Antibody Fv variants against archaeal ribonuclease VapC

The target was ribonuclease VapC, from Archaea: MLIETDVLVAHLKDKDWLKNVADRLLLRVANGDFGEVLVSREVIHEIYYVLSRAGLSKREILNRVGALTQIPNLKWIPTTVDIDLLALALMDQYGLTSIFDAYNAATCLLYDRDRKIISTDSVYDRVVGLARIDPRSLV

The starting Fv, numbered sequentially along each of its heavy and light chains, was: VH: QVQLQESGAGLVKPSETLSLTCGVAGGIMFADEWSWIRQPPGKGLEWIGEIFYQVIRFYNPSLKSRVTISVDTSKSQFSLKLSSVTAADTAVYYCARADVEKKKALQFDYWGQGTLVTVSS VL: DIQMTQSPSILSASVGDRVTITCRASQSIRKYLAWYQQKPGKAPTLVIYDASKLQSGVPSRFSGTESGTEFTLTISSLQPDDFATYYCQQYSSRTPTFGQGTKLEIK

The two are predicted to dock like this:
């Protein structure tokens, strides 16, 4: 399974409607309940953008991203040109407006053999071959 | 119901290019993922490569320098070119599709009938 | 590349026998293993995926198991239609590889 950015952001913010679910889900990930769980490396760019706009300093963002990278059983997938090309093709084909959503979807399609993405965002339901799993069902 | 049919020359001269086409009944969709797989007579199966979402190509590293896979959606076909062939490339060639409904990569549950290609002078 | 080694190469059995075919991976592939059946002059057909799950339309006498890097295909009561060559295939990597095959013959 791949965790998309909005779940990670919910964990990293001080307040979020999904925070309790995200916190419990990442505890289960750390405990090994799902084996290896994938994360697109591109999510760090979106995390920086979101937390910066929420008023966090560069030092605070660094500390929170650093803690995120220490969660056991998260596998950080580097971005390749194949991921870039597929992300652009998904945006064109399915009308995705967020490049970050496209990168999460592309990374999942290429690297997750079950092609399951953990998100509350129904935009991923547009992507043929991708299965969306609500994080609330995993806690 | 997906039906696949391989076509192309059954005899290719050494050093020339092997060229095969897979016809896809019902058309080729954007999300489709297609592979070429070969089997030398009396031997096992070797995956050649795939085209994924019409844009991403993955090739067997042992063949990568000689392989091109492409799609023509207007003809509902995808193709294999294998350059610089030798007698070692003599095989039955299959086109295959991974089941999109199972949302899983590289599990081949749709196969063509296969076509024998002989590399000989 | 991940190497897949099948044993035995040839297996002789009678109708009604319980038979097992083994496949060993050169490294961890977790559950990402498929079994195919191939009859002479025909394309392979998918029997088992994810090491143990039956493909739709496959009889329940077929089963698959995994233990570490070792995988088994079992036919609990061999039928005449089951005499064929069987291949395992890993899809843990982007370069899928097949075992060399096991020919299941009538005794």
């Amino acid at each position: 399974m791949l965790i998309e950015t909005d779940v990670l952001v919910a964990h990293l913010k001080d307040k979020d409607w999904l925070k309790n679910v995200a916190d419990r889900l990442l505890l289960r990930v750390a405990n090994g309940d799902f084996g290896e769980v994938l994360v697109s490396r591109e999510v760090i760019h979106e995390i920086y953008y979101v937390l910066s706009r929420a008023g966090l300093s560069k030092r605070e963002i660094l500390n929170r991203v650093g803690a995120l990278t220490q969660i056991p059983n998260l596998k950080w997938i580097p971005t390749t040109v194949d991921i870039d090309l597929l992300a652009l093709a998904l945006m064109d084909q399915y009308g995705l407006t967020s490049i970050f959503d496209a990168y999460n979807a592309a990374t999942c399609l290429l690297y997750d053999r079950d092609r399951k993405i953990i998100s509350t965002d129904s935009v991923y339901d547009r992507v043929v071959g991708l299965a969306r799993i609500d994080p609330r069902s995993l806690v | 119901q997906v039906q696949l049919q391989e076509s192309g020359a059954g005899l290719v001269k050494p050093s020339e290019t092997l060229s095969l086409t897979c016809g896809v009944a019902g058309g080729i969709m954007f999300a489709d993922e297609w592979s070429w797989i070969r089997q030398p007579p009396g031997k096992g199966l070797e995956w050649i490569g795939e085209i994924f979402y019409q844009v991403i190509r993955f090739y067997n590293p042992s063949l990568k320098s000689r392989v091109t896979i492409s799609v023509d959606t207007s003809k509902s076909q995808f193709s294999l070119k294998l350059s610089s062939v030798t007698a070692a490339d003599t095989a039955v060639y299959y086109c295959a599709r991974a089941d999109v409904e199972k949302k899983k990569a590289l599990q081949f549950d749709y196969w063509g009938q296969g076509t024998l290609v002989t590399v000989s002078s | 590349d991940i190497q897949m080694t099948q044993s035995p190469s040839i297996l002789s059995a009678s109708v009604g026998d319980r038979v097992t075919i083994t496949c060993r991976a050169s490294q961890s592939i977790r559950k990402y293993l498929a079994w195919y059946q191939q009859k002479p002059g025909k394309a392979p057909t998918l029997v088992i995926y994810d090491a143990s799950k039956l493909q739709s339309g496959v009889p329940s006498r077929f089963s698959g198991t995994e233990s570490g890097t070792e995988f088994t295909l079992t036919i609990s009561s061999l039928q005449p239609d089951d005499f064929a060559t069987y291949y395992c295939q890993q899809y843990s990597s982007r370069t899928p590889t097949f075992g060399q095959g096991t020919k299941l013959e009538i005794k």

All structures and binding outcomes here came from prediction, not measurement.

The first design combined heavy Phe52Tyr and Phe58His in CDR-H2. Phe52 had rested against target Leu109, Leu110 and Arg115, and Phe58 against Leu110. The pair was expected to weaken binding, so the starting Fv remained the working design. Tyr52 kept only Arg115, and His58 merely grazed target Asp82 and Leu110. More polar rings probably suited the leucine patch less well, though neither substitution was tested alone.

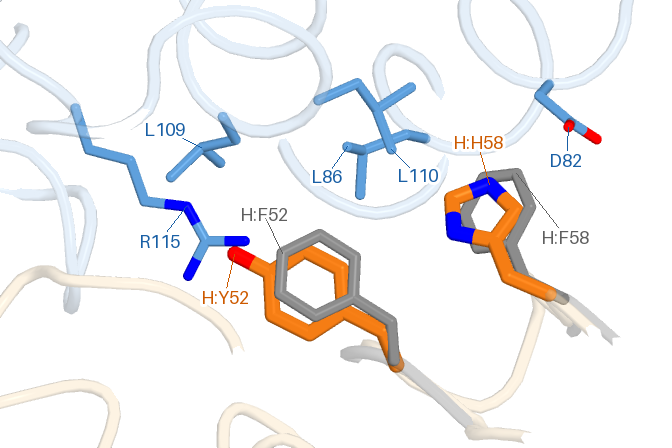
Heavy Phe52Tyr and Phe58His near target Leu109, Leu110 and Arg115, with old side chains gray, new ones orange and target residues blue. Only one of the repeated predictions is pictured each time, with dashes for its possible hydrogen bonds; some don't hold up in repeat predictions, and the text doesn't count them.

Heavy Ala105Gly changed a CDR-H3 residue that had only brushed target Arg113 and Arg115. Given this substitution, the variant was expected to far surpass the working design in binding, and it took over that role. The backbones of Gly105 and heavy Lys104 now hydrogen bonded to Arg113. Lys104 also traded its salt bridge with target Asp114 for a hydrogen bond to the backbone of target Gly129, while heavy Glu101 reached target Val128 and heavy Lys103 lost its packing. Removing the methyl group probably let the loop adopt a better-fitting backbone shape.

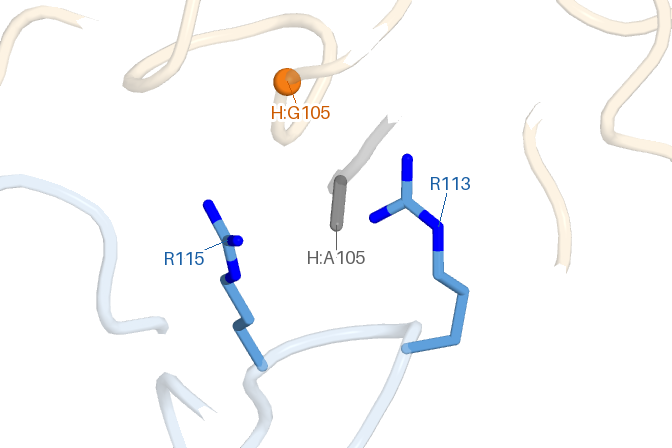
Heavy Ala105Gly with target Arg113 and Arg115.

Light Arg30His replaced a CDR-L1 arginine that had formed a salt bridge with target Asp114. Grafting it onto the working design loosened the predicted grip on the target. His30 made no lasting contact, and although light Lys31 paired with Asp114 instead, this apparently did not make up for losing the long, charged arginine.

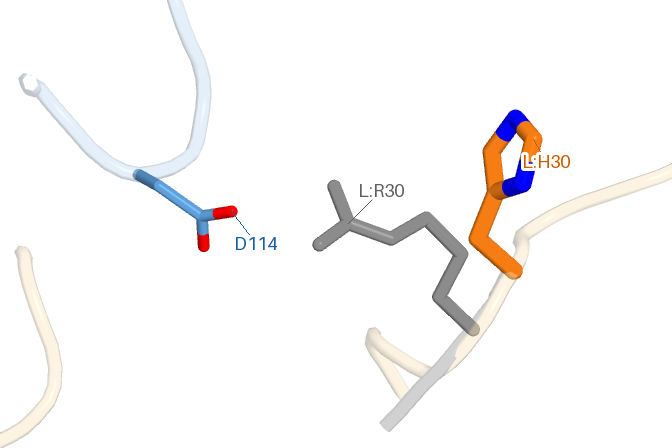
Light Arg30His with target Asp114.

Light Ser92Glu altered a CDR-L3 residue in faint contact with target Arg113. Following this substitution, predicted binding was enhanced, and Glu92 was carried forward. The glutamate also only skimmed Arg113, so the contacts did not explain the gain. Longer-range attraction between the opposite charges may have helped.

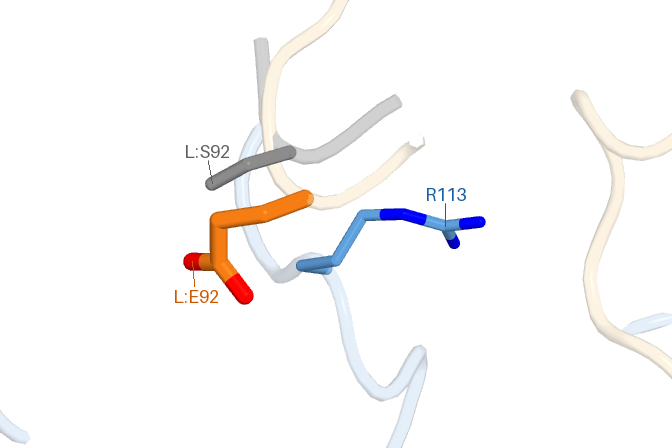
Light Ser92Glu with target Arg113.

Heavy Val100Ala in CDR-H3 came with light Tyr32His in CDR-L1. Val100 had lightly touched target Arg115 and Gly129, while Tyr32 had packed against target Arg113 and hydrogen bonded to Asp114. Relative to the working design, the pair made the modelled interaction much weaker. Ala100 brushed only Gly129, and His32 kept the packing without the hydrogen bond. The backbone bond from heavy Lys104 to Arg113 also disappeared. The smaller ring may have been unable to span Arg113 and Asp114, but either substitution could have contributed.

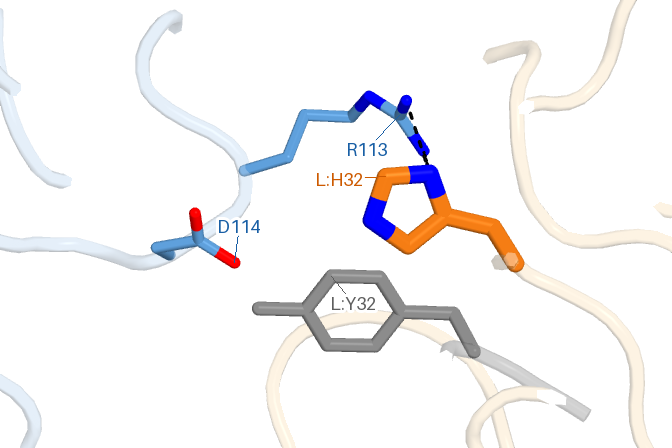
Light Tyr32His with target Arg113 and Asp114.

Heavy Phe58Tyr was paired with light Tyr32Arg, changing the rings that had met target Leu110 and target Arg113 and Asp114, respectively. Together they were expected to weaken binding greatly. Tyr58 stayed on Leu110. Arg32 formed a salt bridge with Asp114 and bonded to the Arg113 backbone but did not pack against that residue, and heavy Lys104 lost its backbone bonds to target Arg113 and Arg115. Disturbance around this target loop was a plausible cause, although a cost from the new hydroxyl could not be excluded.

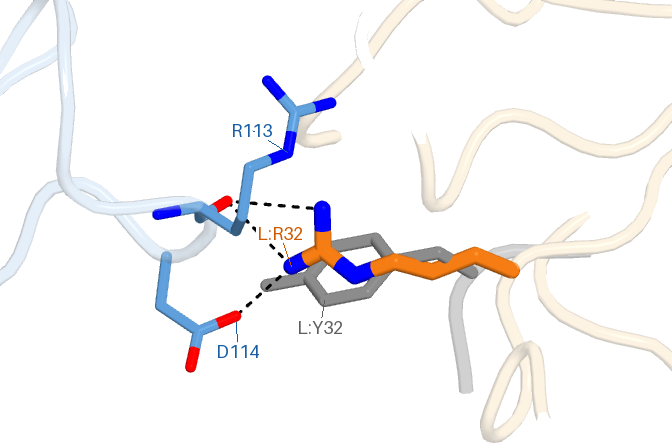
Light Tyr32Arg with target Arg113 and Asp114.

Heavy Lys104Arg changed a residue that had lain against target Arg115 and Gly129 while its backbone bonded to Arg113 and Arg115. Given this substitution, the variant was expected to fall far short of the working design in binding. Arg104 gained a salt bridge with target Asp114 and packed against Arg113, bringing like charges together, and heavy Gly105 lost its bond to Arg113. Despite conserving charge, the broader side chain seemed to pull CDR-H3 out of its favorable arrangement.

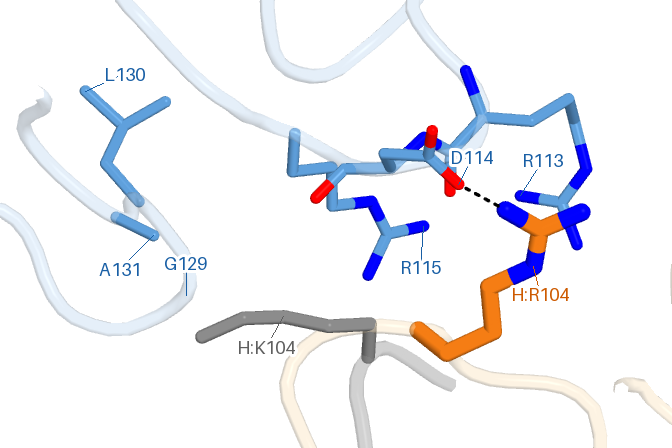
Heavy Lys104Arg with target Arg113, Asp114, Arg115 and Gly129.

Heavy Met29Arg and Trp34Leu changed CDR-H1 residues that had made no consistent contact with the target. Grafting them onto the working design improved its predicted grip, and both were kept. Neither new residue engaged the target, and heavy Tyr53 lost its packing against target Leu90, so the contacts offered no explanation. An indirect effect on loop shape was possible, but could not be assigned to either substitution.

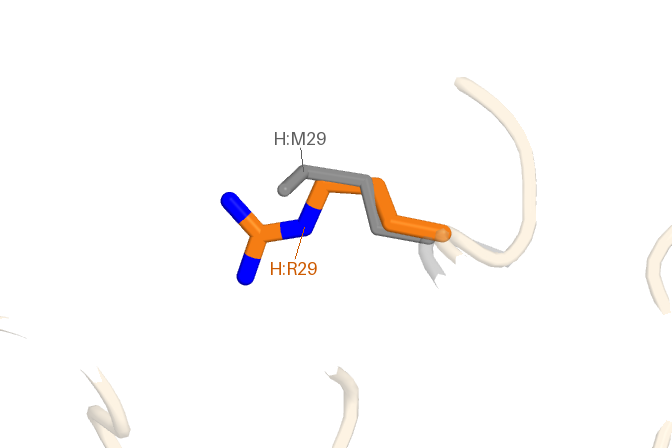
Heavy Met29Arg, with no target residue near enough to be drawn.

Heavy Phe30Leu in CDR-H1 was combined with heavy Lys104Gly. Phe30 had covered target Ala89, Leu90, Gln93 and Tyr94, while the Lys104 side chain had touched target Arg115 and bonded to the Gly129 backbone. Following these substitutions, computed binding was sharply reduced. Leu30 reached the same helical residues, and Gly104 retained the backbone bonds to target Arg113 and Arg115 but lost the lysine's other contacts. That loss, a less complete fit by leucine, or both could have been responsible.

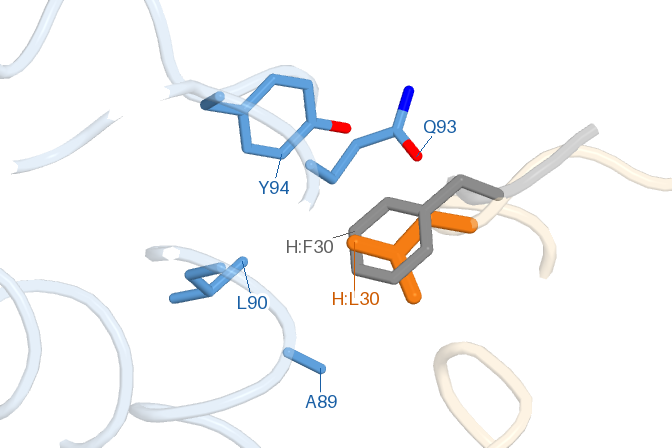
Heavy Phe30Leu with target Ala89, Leu90, Gln93 and Tyr94.

Heavy Lys104Tyr replaced the same lysine, which had linked target Arg113, Arg115 and Gly129. Relative to the working design, it made the predicted interaction weaker. Tyr104 lay against Arg113 and hydrogen bonded to target Asp114, leaving Arg115 and Gly129, and heavy Gly105 again lost its bond to Arg113. As with arginine, a bulkier side chain appeared to settle in a different place at the expense of the surrounding loop.

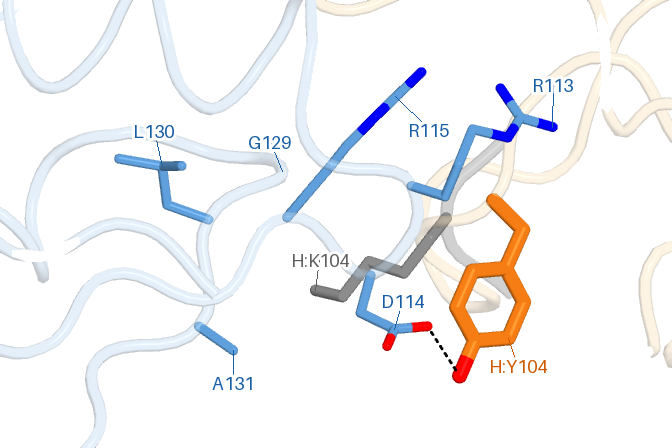
Heavy Lys104Tyr with target Arg113, Asp114, Arg115 and Gly129.

Heavy Ile56Trp enlarged a CDR-H2 residue that had sat against target Asp82 and Leu86. It was expected to weaken binding severely. Trp56 touched only Asp82, and neighboring heavy Val55 also came away from Leu86. The indole was probably too large to let the loop lie closely against this helical surface.

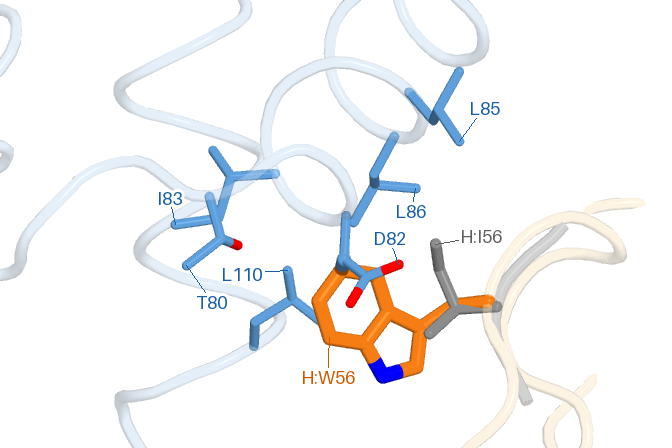
Heavy Ile56Trp with target Asp82, Leu85, Leu86 and Leu110.

Light Arg30His was tried again on the updated working design, where Arg30 still paired with target Asp114. Given this substitution, the variant was expected to fall short of the working design in binding. His30 again found no stable partner, and this time heavy Lys104 lost its backbone bonds to target Arg113 and Arg115. The agreement between backgrounds suggested that the salt bridge was useful.

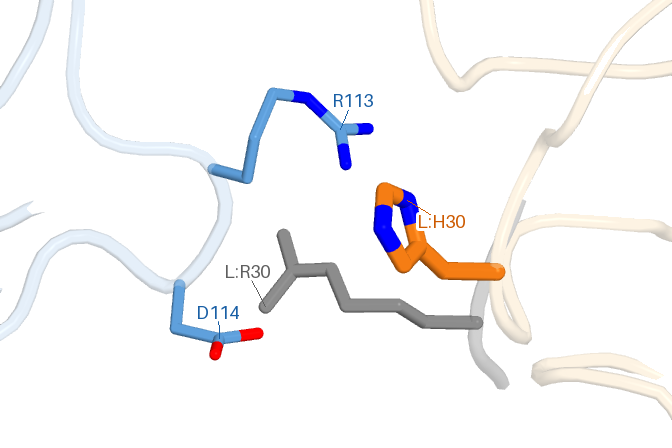
Light Arg30His with target Arg113 and Asp114.

Light Glu92Asp shortened a side chain that by then packed against target Arg113. Grafting it onto the working design loosened the modelled grip. Asp92 made only glancing contact with Arg113. Because the charge was unchanged, the extra reach of glutamate probably mattered.

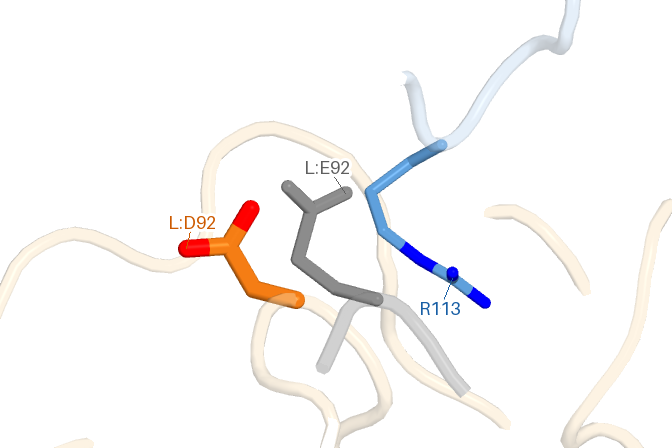
Light Glu92Asp with target Arg113.

Heavy Tyr53Gly removed a CDR-H2 ring that had nestled against target Leu86 and Leu109 and hydrogen bonded to the backbone of Val128. Following this substitution, predicted binding was greatly reduced. Gly53 had no persistent contact, and heavy Val55 lost its hold on target Leu86 and Ala89. The tyrosine likely served both as a hydrophobic anchor and as a support for its loop.

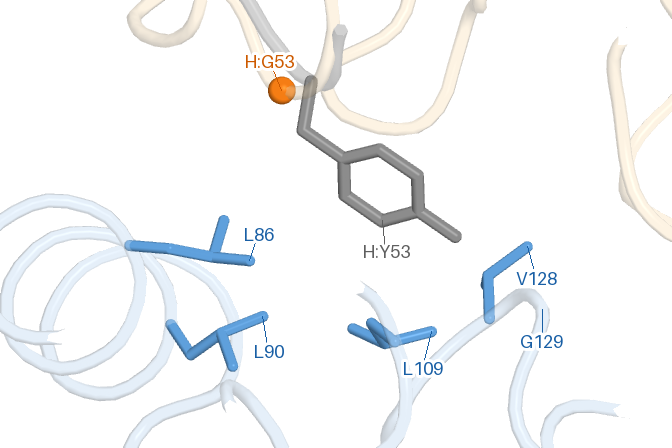
Heavy Tyr53Gly with target Leu86, Leu109 and Val128.

Light Tyr32Lys replaced the ring that had lain against target Arg113 and bonded to Asp114. Relative to the working design, it made the computed interaction much weaker. Lys32 formed a salt bridge with Asp114 but left Arg113, and heavy Lys104 and Gly105 lost their backbone bonds to that target loop. The ring may have held Arg113 in position for CDR-H3, which a flexible, like-charged side chain would do poorly.

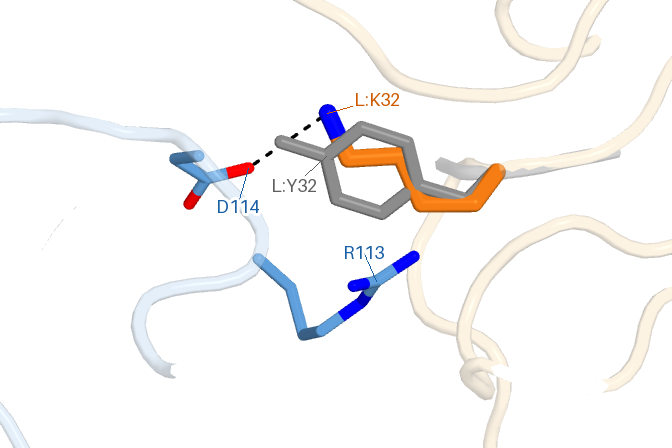
Light Tyr32Lys with target Arg113 and Asp114.

Heavy Phe58Leu came with light Tyr91Asp in CDR-L3. Phe58 had rested on target Leu110, and the Tyr91 backbone had bonded to target Arg113. The pair was expected to weaken binding. Asp91 kept the backbone bond and added packing and a salt bridge with Arg113, but Leu58 scarcely reached target Asp82 and Leu110, and heavy Lys104 parted from target Arg115. These losses apparently outweighed the new charge pair, though the effects of the substitutions could not be separated.

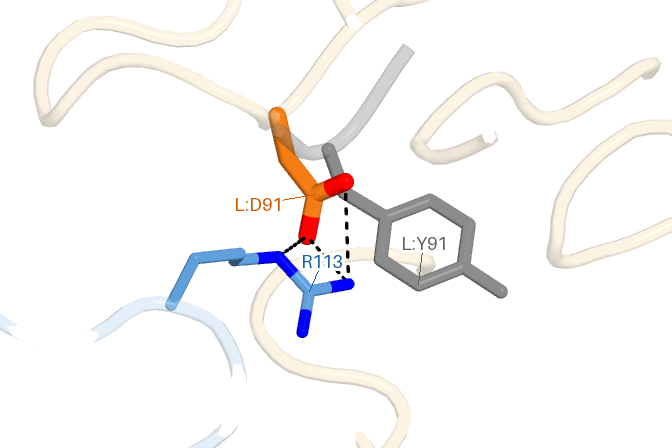
Light Tyr91Asp with target Arg113.

Light Tyr32Asp put an acid in place of the tyrosine that had spanned target Arg113 and Asp114. Given this substitution, the variant was expected to bind less well than the working design. Asp32 formed a salt bridge with Arg113, but the bond to Asp114 was gone, as were the backbone bonds from heavy Lys104 and Gly105 to Arg113. Complementary charge may have made aspartate less costly than lysine, without replacing what the ring and its hydroxyl supplied.

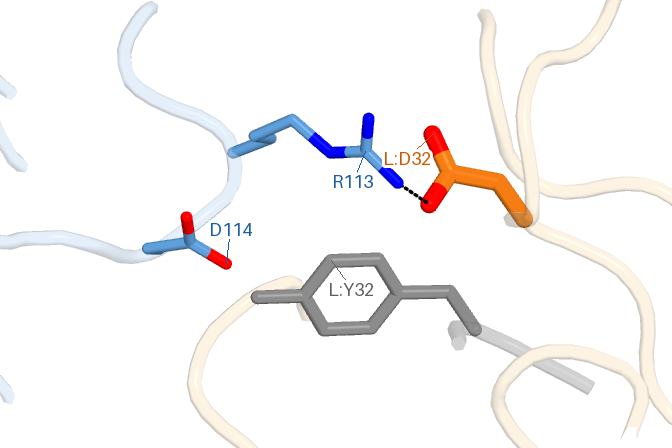
Light Tyr32Asp with target Arg113 and Asp114.

The best design overall carried heavy Met29Arg, Trp34Leu and Ala105Gly with light Ser92Glu. It was predicted to bind far better than the starting Fv, and its interface was modelled with confidence. Its sequence was: VH: QVQLQESGAGLVKPSETLSLTCGVAGGIRFADELSWIRQPPGKGLEWIGEIFYQVIRFYNPSLKSRVTISVDTSKSQFSLKLSSVTAADTAVYYCARADVEKKKGLQFDYWGQGTLVTVSS VL: DIQMTQSPSILSASVGDRVTITCRASQSIRKYLAWYQQKPGKAPTLVIYDASKLQSGVPSRFSGTESGTEFTLTISSLQPDDFATYYCQQYESRTPTFGQGTKLEIK

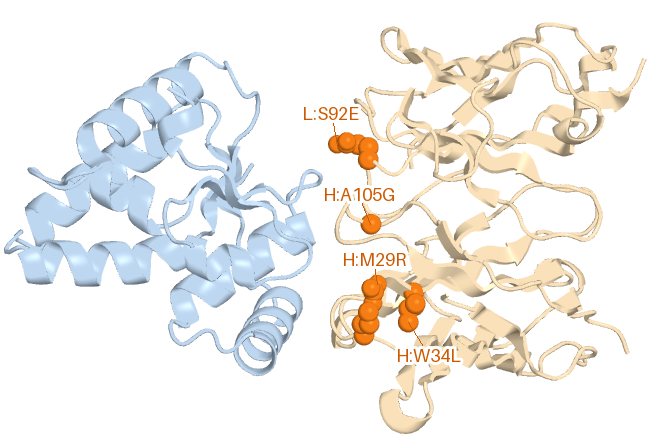
The whole final complex, with the target pale blue, the binder pale orange and side chains that differ from the start as orange spheres.

On the helical surface of VapC, the predictions favored closely fitted hydrophobic side chains from the heavy chain: Phe30 over target Ala89, Leu90, Gln93 and Tyr94, Phe52 and Phe58 on target Leu110, and compact, branched Val55 and Ile56 on target Leu86. Heavy Tyr53 added both a ring and a hydrogen bond to the backbone of target Val128. The evidence was clearest for Tyr53 and Ile56, since the phenylalanines were changed only alongside other residues and Val55 was never varied. Heavy Arg29 and Leu34 were favored as a pair, without a direct contact to explain it.

At the target loop from Arg113 to Arg115, the predictions favored glycine at heavy 105 and lysine at heavy 104, whose backbones bonded to it. From the light chain they favored Tyr32 across Arg113 and Asp114, a long basic Arg30 by Asp114, and glutamate over serine or aspartate at 92. They argued against removing the heavy Tyr53 ring, adding bulk at heavy 56 or 104, and replacing light Tyr32 with a charged residue. Designs that gained a salt bridge but gave up CDR-H3 backbone bonds were consistently predicted to bind less well.